The target was FlgA from Rhodobacterales, a protein involved in forming the P ring of the flagellar basal body. Its binding site consisted of β-strands and adjoining loops, with exposed hydrophobic side chains bordered by polar and charged ones. The binder was a 91-residue miniprotein. Structures and outcomes alike were computed, with each effect obtained by comparing predicted complexes, and nothing was measured.

Target sequence: MQRLVLLCLAAFLAAPPARAGTVVPARPIRGQSILTAGDLTLSDADTPGALSSIEEAVGKEAKVTLYTGRPILVNQIGEPALVERNQLVRMTYADGRLSITAEGRALDRAGVGEEVRVMNLTSRQVVTGQVTPRGGVMVAR

Starting binder sequence: EEEIERELDDFEREMRRFFNSERLLEFLMDQLRGLFRRYAENGDEKVKRRFLRFLRYIREQFEAVEEGKKPSARITLDLKGHSIEIEFENA

Computed backbone of the complex, before any changes:
Amino acid sequence: MQRLVLLCLAAFLAAPPARAGTVVPARPIRGQSILTAGDLTLSDADTPGALSSIEEAVGKEAKVTLYTGRPILVNQIGEPALVERNQLVRMTYADGRLSITAEGRALDRAGVGEEVRVMNLTSRQVVTGQVTPRGGVMVAR
Amino acid sequence: EEEIERELDDFEREMRRFFNSERLLEFLMDQLRGLFRRYAENGDEKVKRRFLRFLRYIREQFEAVEEGKKPSARITLDLKGHSIEIEFENA
Repeated sequence: MQRLVLLCLAAFLAAPPARAGTVVPARPIRGQSILTAGDLTLSDADTPGALSSIEEAVGKEAKVTLYTGRPILVNQIGEPALVERNQLVRMTYADGRLSITAEGRALDRAGVGEEVRVMNLTSRQVVTGQVTPRGGVMVAR
Repeated sequence: EEEIERELDDFEREMRRFFNSERLLEFLMDQLRGLFRRYAENGDEKVKRRFLRFLRYIREQFEAVEEGKKPSARITLDLKGHSIEIEFENA
């Protein structure tokens, strides 16, 4: 009993740290598609700036076409877009008791919580805001 | 035209007390100026007077909420496909 417990503890302590491989597509992945676990596999390549965790990639959007076996760079994926470029969006500017909403046109493709530039259709001013979960834009400050 | 800009300047000054943020007031004023330019640029005197009544209506709604005559105001204007929606609540 004591020897078995000591062996288990020693094996745990001697275990090598988890190694992150380089994430590559298992098949071609089109830009603007959502990554699934079945699309991805690990390679033993070591590429600077490459994604190293399949779990972190699943559910993200490919921002460009990704090719089988080529390392996926972290800047090639991001939040799934909820707002498309040129999409009409509701722009809201608010404080605690006052809310003003107008229509704008998104100038960037962006997902929830990401910054987006929006042109106010009436004033023609360009402002920056954050994409809301409902697909609107909350104007910054 | 000069009359409308003066009325907008007066409106901005009068409405400032309802705003915690200068940027929110600026957003409102930019929207109102844009609506007037697009709607009344070739408009007649009737359009101009309707716009001025709209400014008074906004102020009156904010004052009514602030004075406790109503718990909130919701103001919507749509002119030639350009719109603004304002919600204001008593604190």

In the starting model, the binder's second strand paired with the target backbone at Arg97, Ser99 and Thr101. Its second helix lay across target Tyr93 and Ile100 and extended to Asn120 and Thr122, while binder Phe19, Leu24, Phe62 and Phe88 gathered around target Leu98. Each variant was made from, and compared with, the best design so far, termed the incumbent. Mutations always refer to the binder.

After Arg23→Glu/Glu67→Arg, the binder was predicted to hold the target more loosely than the incumbent did. Arg23, in the second helix, had rested against target Tyr93 and Arg141. Glutamate left the tyrosine and only grazed the arginine, forming no salt bridge despite its complementary charge. Position 67, in the third helix, made no lasting target contact with either side chain. This pointed to position 23, although the pair could not establish it.

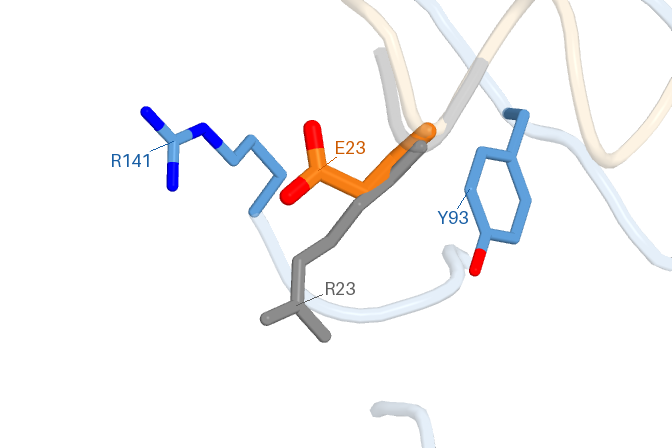
Arg23→Glu near target Tyr93 and Arg141, with the old side chain in gray, the new one in orange and target residues in blue. Each close-up shows one of several predicted models, with close polar atoms joined by dashes; the description keeps to bonds found in a majority of the models.

Phe88→Tyr neither helped nor hurt predicted binding. This second-strand residue lay against target Arg97 and Leu98, and tyrosine kept both contacts while adding a hydrogen bond to Arg97. Elsewhere, binder Arg38 lost its hydrogen bond to the backbone of target Thr122. An additional hydrogen bond need not bring a net gain, since exposed polar groups already bond well with water.

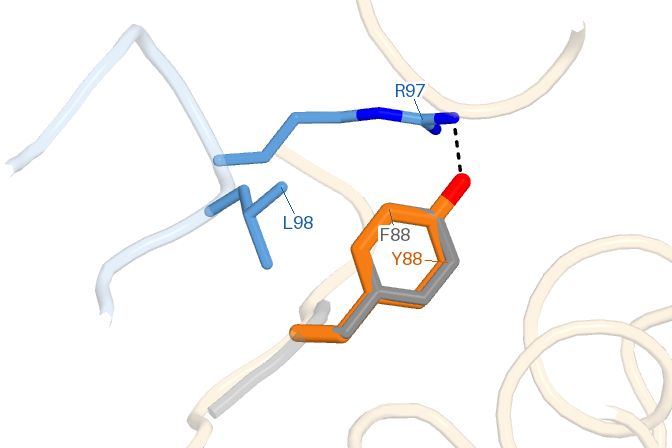
Phe88→Tyr beside target Arg97 and Leu98.

The computed outcome for Phe18→Ile/His82→Tyr was a loss. His82, in the second strand, had both touched and hydrogen-bonded to target Thr122, whereas the larger tyrosine lay against Leu121 instead. Position 18, in the first helix, was marginal to the interface before and after, but binder Phe62 lost contact with target Leu98. Either the missing Thr122 bond or the disturbance around Leu98 could have been responsible.

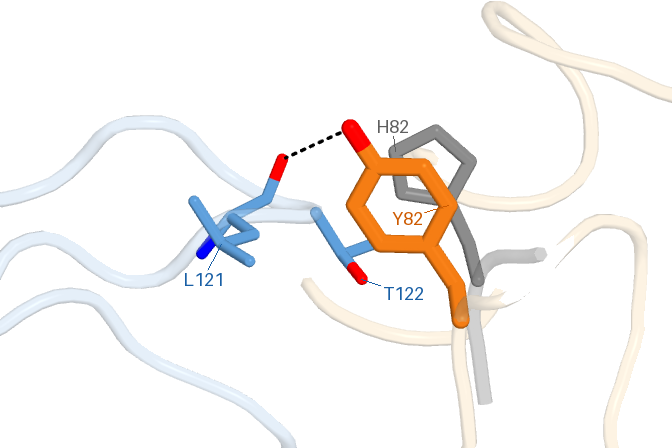
His82→Tyr near target Leu121 and Thr122.

Variant Phe88→Leu behaved in the model as a binder equivalent to the incumbent. Leucine reached target Arg97 and Leu98 just as phenylalanine had. Together with the tyrosine variant, this suggested that a reasonably large nonpolar surface sufficed at position 88, with no requirement for a ring.

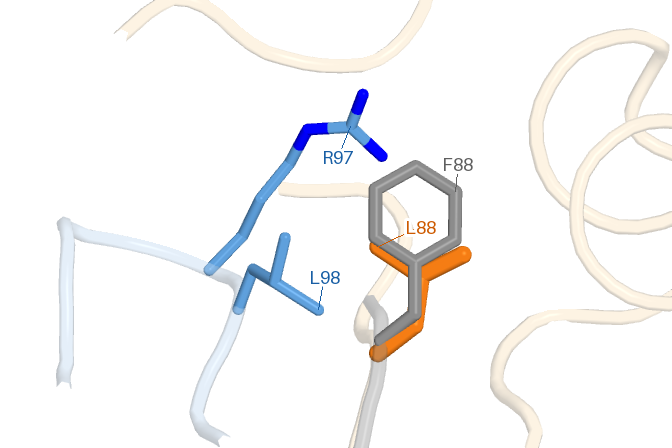
Phe88→Leu beside target Arg97 and Leu98.

Predicted binding deteriorated after Phe19→Met/Gln31→Asn. Phe19, in the loop before the second helix, had covered target Leu98 and Ile100, which methionine only brushed. In the second helix, Asn31 preserved the glutamine's hydrogen bonds to target Asn120 and Thr122 but no longer lay closely against Thr122, and binder His82 lost its bond to that threonine. Both mutations thus reduced close contact, and their contributions could not be separated.

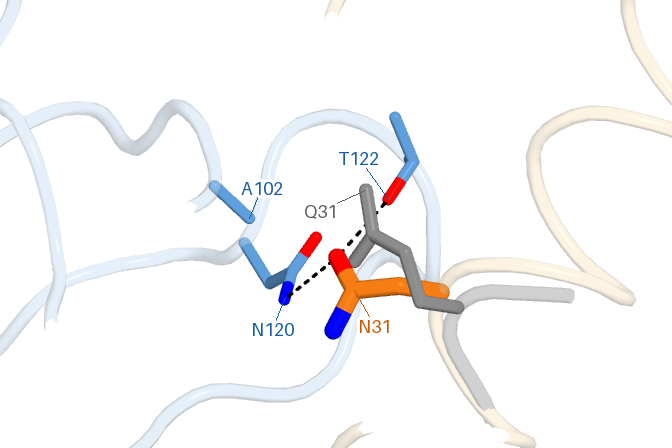
Gln31→Asn among target Ala102, Asn120 and Thr122.

With Asn20→Phe/Leu24→Ser, the modelled grip was about as tight as the incumbent's. Leu24, in the second helix, had spanned target Tyr93, Asp95, Leu98 and Ile100. Serine kept the first two and hydrogen-bonded to Asp95, but gave up the two aliphatic residues. Meanwhile, loop position 20, which had scarcely reached Asp95, now placed a ring on Leu98. One mutation may have restored the hydrophobic cover that the other removed, so the result did not show that Leu24 was dispensable.

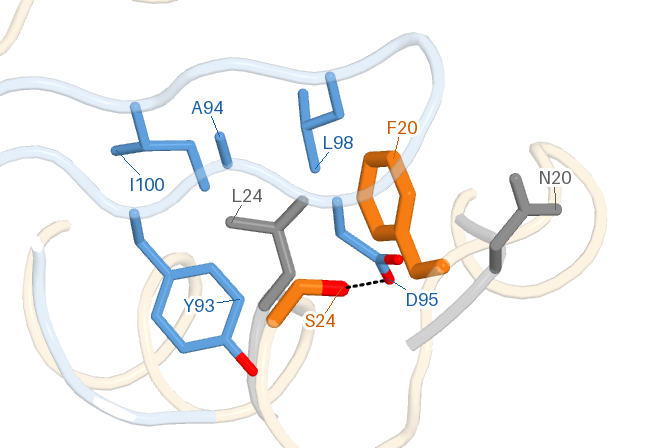
Asn20→Phe/Leu24→Ser with target Tyr93, Asp95, Leu98 and Ile100.

Phe27→Leu/His82→Ser severely hurt predicted binding. Phe27, in the second helix, had bridged target Tyr93 and Ile100, but leucine retained only Tyr93. Ser82 hardly reached target Thr122 and lacked the histidine's hydrogen bond, and the bonds from binder Asp30 to Gln125 and from Arg38 to the Thr122 backbone also disappeared. This was the second unfavorable variant to replace His82, suggesting a role for that residue, although both carried another mutation.

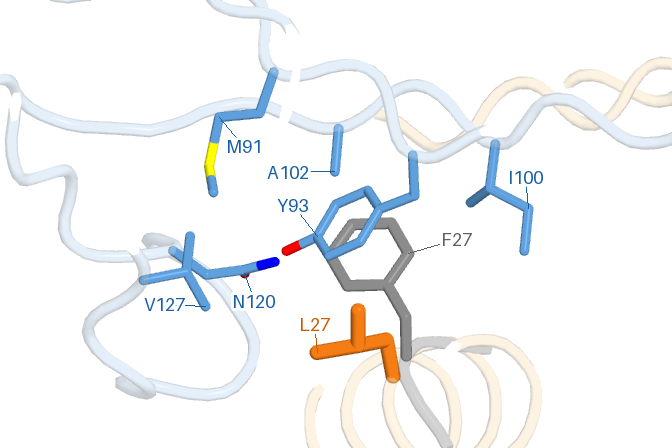
Phe27→Leu with target Met91, Tyr93, Ile100 and neighboring residues.

Against the incumbent, Arg38→Glu/Phe62→Met was computationally a wash. Arg38, in the second helix, had hydrogen-bonded to the backbone of target Leu121 and Thr122 while sitting near the like-charged Arg124. Glutamate lost those bonds and made only glancing contact with Arg124, so relief of repulsion may have offset the lost bonding. In the third helix, Met62 preserved the phenylalanine's contact with target Leu98.

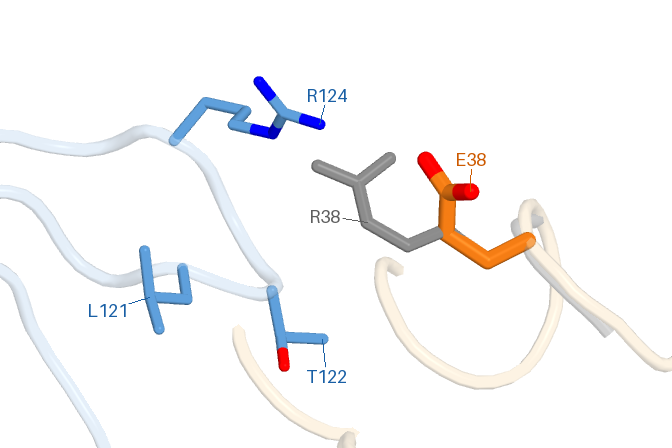
Arg38→Glu near target Leu121, Thr122 and Arg124.

Phe27→Val gave a binder predicted to be on a par with the incumbent. Although much smaller, valine still touched both target Tyr93 and Ile100, while binder Arg23 and Leu28 lost their respective contacts with those residues. A ring was therefore apparently unnecessary at position 27. The earlier large loss could have arisen from Ser82, from leucine's failure to reach Ile100, or from both.

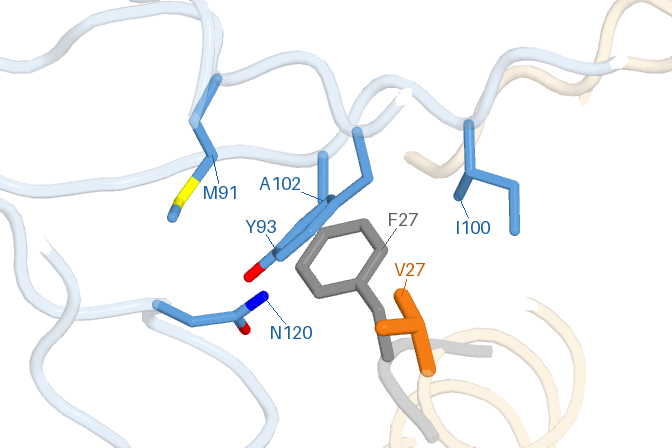
Phe27→Val with target Tyr93, Ile100 and neighboring residues.

Predicted binding improved after Gln31→Met, and this variant became the incumbent. Methionine gave up the glutamine's hydrogen bonds to target Asn120 and Thr122 and instead settled against both residues. Burying an amide costs its interactions with water, so a flexible nonpolar chain may have filled this space more favorably. That reading also fitted the Asn31 variant, which had kept the bonds but lost close contact. Further away, binder Asn20 and Ser21 engaged target Asp95 more closely, while Arg23 drew back from Tyr93 and Arg141, and Phe27 from Ile100.

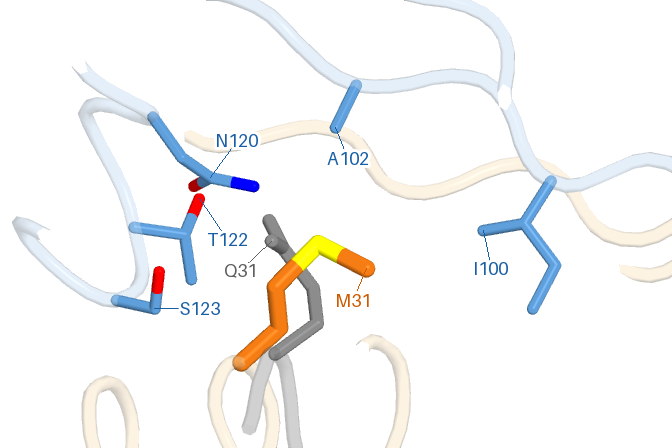
Gln31→Met among target Ile100, Ala102, Asn120, Thr122 and Ser123.

After Arg23→Glu alone, the binder was expected to hold the target less tightly than the new incumbent. Arginine now only skimmed target Ala140 and Arg141, and glutamate again formed no salt bridge with Arg141. Binder Ser21 lost close contact with target Asp95, and contacts shifted around the end of the second strand. The variant showed that this mutation was unfavorable by itself, although the faint local contacts did not explain why.

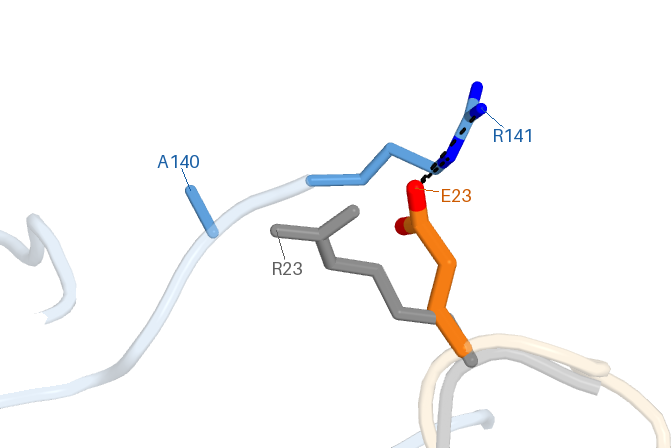
Arg23→Glu near target Ala140 and Arg141.

Phe62→Tyr greatly weakened modelled binding. Phenylalanine had rested on target Leu98, whereas tyrosine left it and merely approached Arg97. Binder Phe18 and Ser21 also lost backbone hydrogen bonds to target Arg97 and Asp95, respectively. Since methionine had been tolerated here in a double variant, the likely problem was the hydroxyl, which adds length and needs a polar partner within a hydrophobic cluster. The same substitution had been harmless at position 88, where it found such a partner.

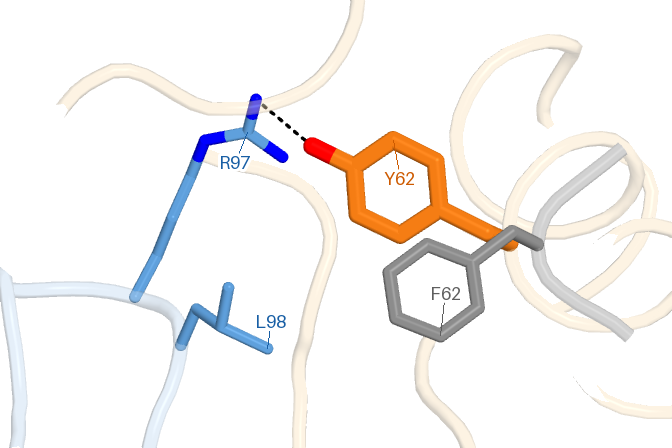
Phe62→Tyr near target Arg97 and Leu98.

The predicted outcome for Tyr57→Glu/Glu87→Asp was a gain, and both mutations joined Met31 in the incumbent. Position 57, in the third helix, had no persistent target contact before or after. Asp87, in the second strand, kept the same backbone pairing with target Ser99 as glutamate. The new contacts arose elsewhere, with binder Phe27 reaching target Met91 and Ile100 in place of Val127, and Met31 reaching Ala102. A subtle reseating of the second helix was plausible, but neither mutation could be credited individually.

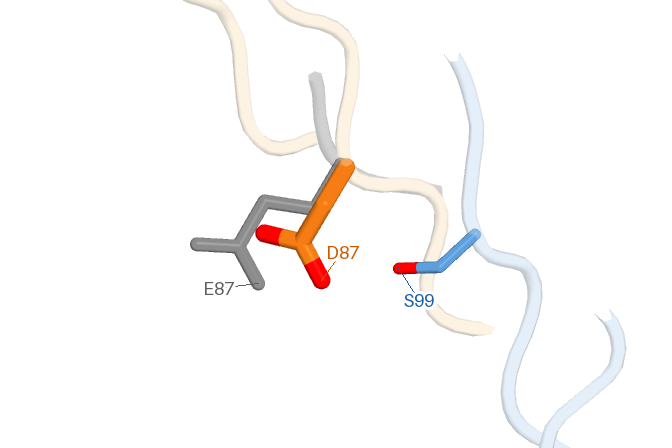
Glu87→Asp beside target Ser99.

Variant Tyr39→Gln behaved as a compromised binder in the prediction. Neither side chain at this second-helix position made sustained contact with the target. Nevertheless, the recently gained contacts of binder Phe27 with target Met91 and Ile100, and of Met31 with Ala102, all vanished, while Arg23 moved toward Ala140 and Arg141. Tyr39 may have helped position the helix from within the binder.

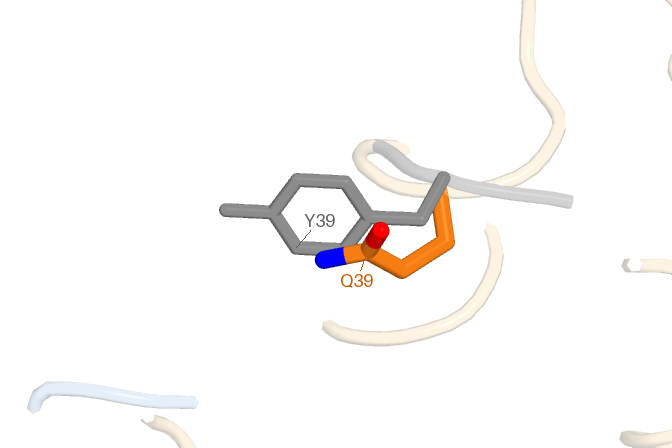
Tyr39→Gln, with no target residue close enough to be drawn.

Computed binding deteriorated sharply after Ile86→Asn. Ile86 had projected from the second strand onto target Ile100. The variant could not be placed reliably on the target, so its contacts were unknown. On general grounds, asparagine would bring a polar amide into a hydrophobic contact and replace a β-branched residue well suited to a strand, and either change could undermine the pairing.

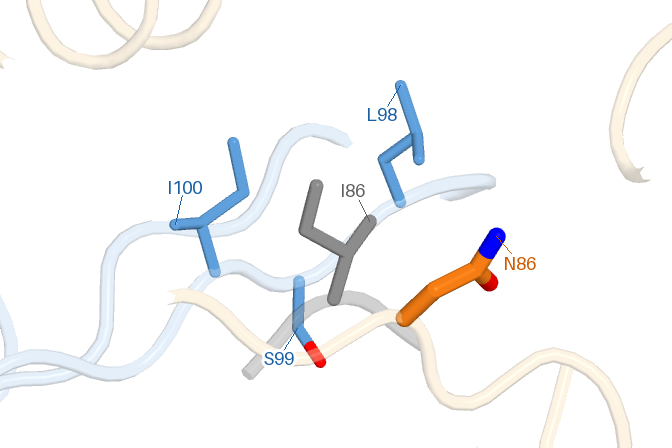
Ile86→Asn, with the variant laid onto the earlier design's pose, beside target Leu98, Ser99 and Ile100.

After Phe19→Asn/Arg23→Gln, the binder's predicted hold was far looser than the incumbent's. Gln23 maintained the contact with target Tyr93 that arginine made in this incumbent. Asn19, however, abandoned target Leu98 and only grazed Arg97, and neighboring binder Asn20 lost its hydrogen bonds and close contact with target Asp95. These changes implicated the loop more than position 23, though the mutations were not separated.

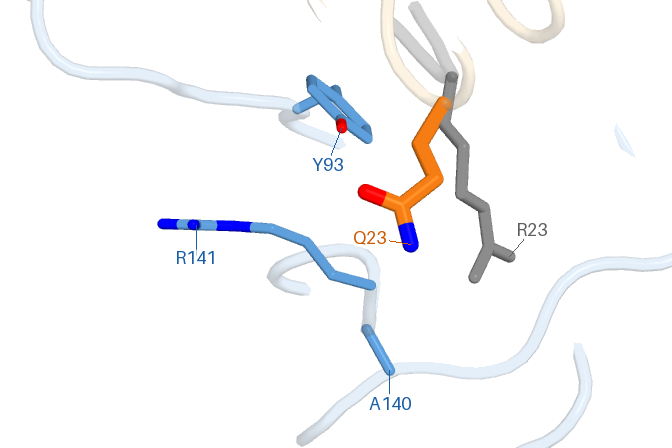
Arg23→Gln near target Tyr93, Ala140 and Arg141.

Glu66→Tyr/Phe88→Tyr hurt predicted binding. Glu66, in the third helix, had formed a salt bridge with target Arg97, whereas tyrosine found no stable partner on the target. Tyr88 retained contact with Arg97 and Leu98, this time without a hydrogen bond. Because Phe88→Tyr alone had been neutral in the starting design, loss of the salt bridge was the likelier cause.

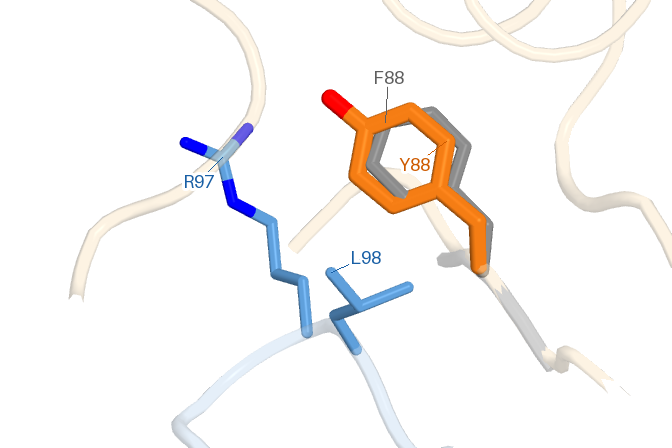
Phe88→Tyr beside target Arg97 and Leu98.

Relative to the incumbent, Arg23→Tyr represented a computed loss. Tyrosine lay against target Arg141 and hydrogen-bonded to it, but gave up the contact with Tyr93, and binder Phe27 lost Met91. Engaging Arg141 apparently did not compensate for these changes. Every variant replacing Arg23 had fared worse, although its shifting contacts offered no single explanation.

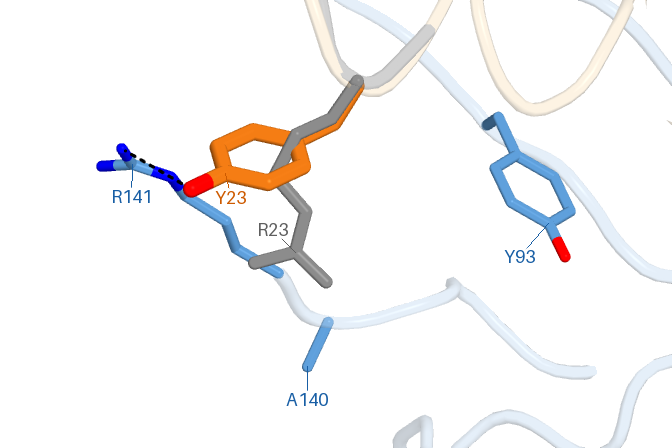
Arg23→Tyr near target Tyr93, Ala140 and Arg141.

Variant Phe19→Lys was modelled as a severely compromised binder. The contact with target Leu98 disappeared, leaving position 19 with a backbone hydrogen bond to Arg97, and binder Asn20 turned from target Asp95 to Arg97. This single mutation isolated what the methionine and asparagine variants had suggested. The phenyl ring probably both covered Leu98 and held the loop in position against Asp95.

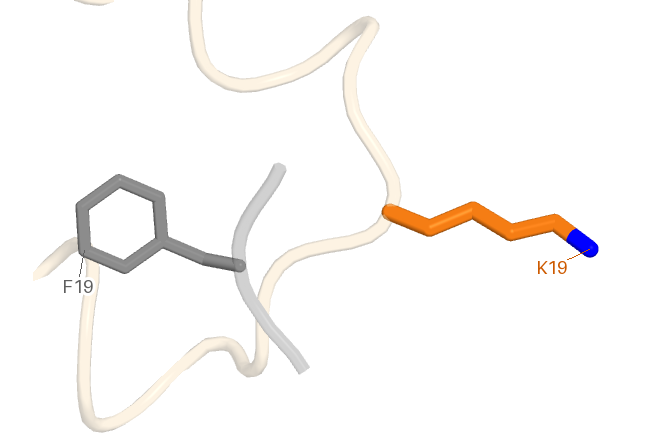
Phe19→Lys, with the old binder laid onto the new pose and no target residue close enough to be drawn.

The best design overall was Gln31→Met/Tyr57→Glu/Glu87→Asp. It was predicted to bind far better than the starting design, and its interface was modelled with confidence.

Final binder sequence: EEEIERELDDFEREMRRFFNSERLLEFLMDMLRGLFRRYAENGDEKVKRRFLRFLREIREQFEAVEEGKKPSARITLDLKGHSIEIDFENA

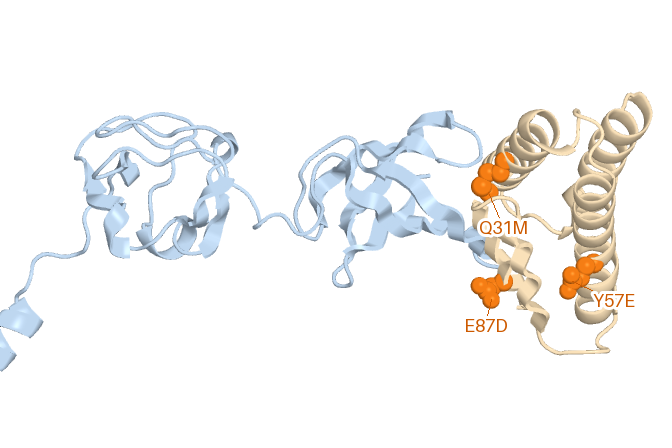
The final complex, with the target in pale blue, the binder in pale orange and side chains differing from the start as orange spheres.

Overall, the predictions favored a binder that paired a strand with the target backbone at Arg97, Ser99 and Thr101 and covered Tyr93, Leu98 and Ile100 with nonpolar side chains. On the binder, this meant phenylalanine at 19, isoleucine at 86 and a hydrophobic residue without a hydroxyl at 62, supported by Leu24 and Leu28. Positions 27 and 88 were more permissive, accepting valine at the former and leucine or tyrosine at the latter. Against target Asn120 and Thr122, methionine at 31 was preferred to a hydrogen-bonding amide.

Around this core, the predictions favored keeping binder Arg23, Tyr39 and the combination of Glu57 and Asp87. With less certainty, they also favored the His82 hydrogen bond to target Thr122 and the Glu66 salt bridge to target Arg97. The changes to avoid were polar or charged side chains at 19 and 86, tyrosine at 62, and glutamate or tyrosine at 23, as these were predicted to weaken binding even when they created a new hydrogen bond.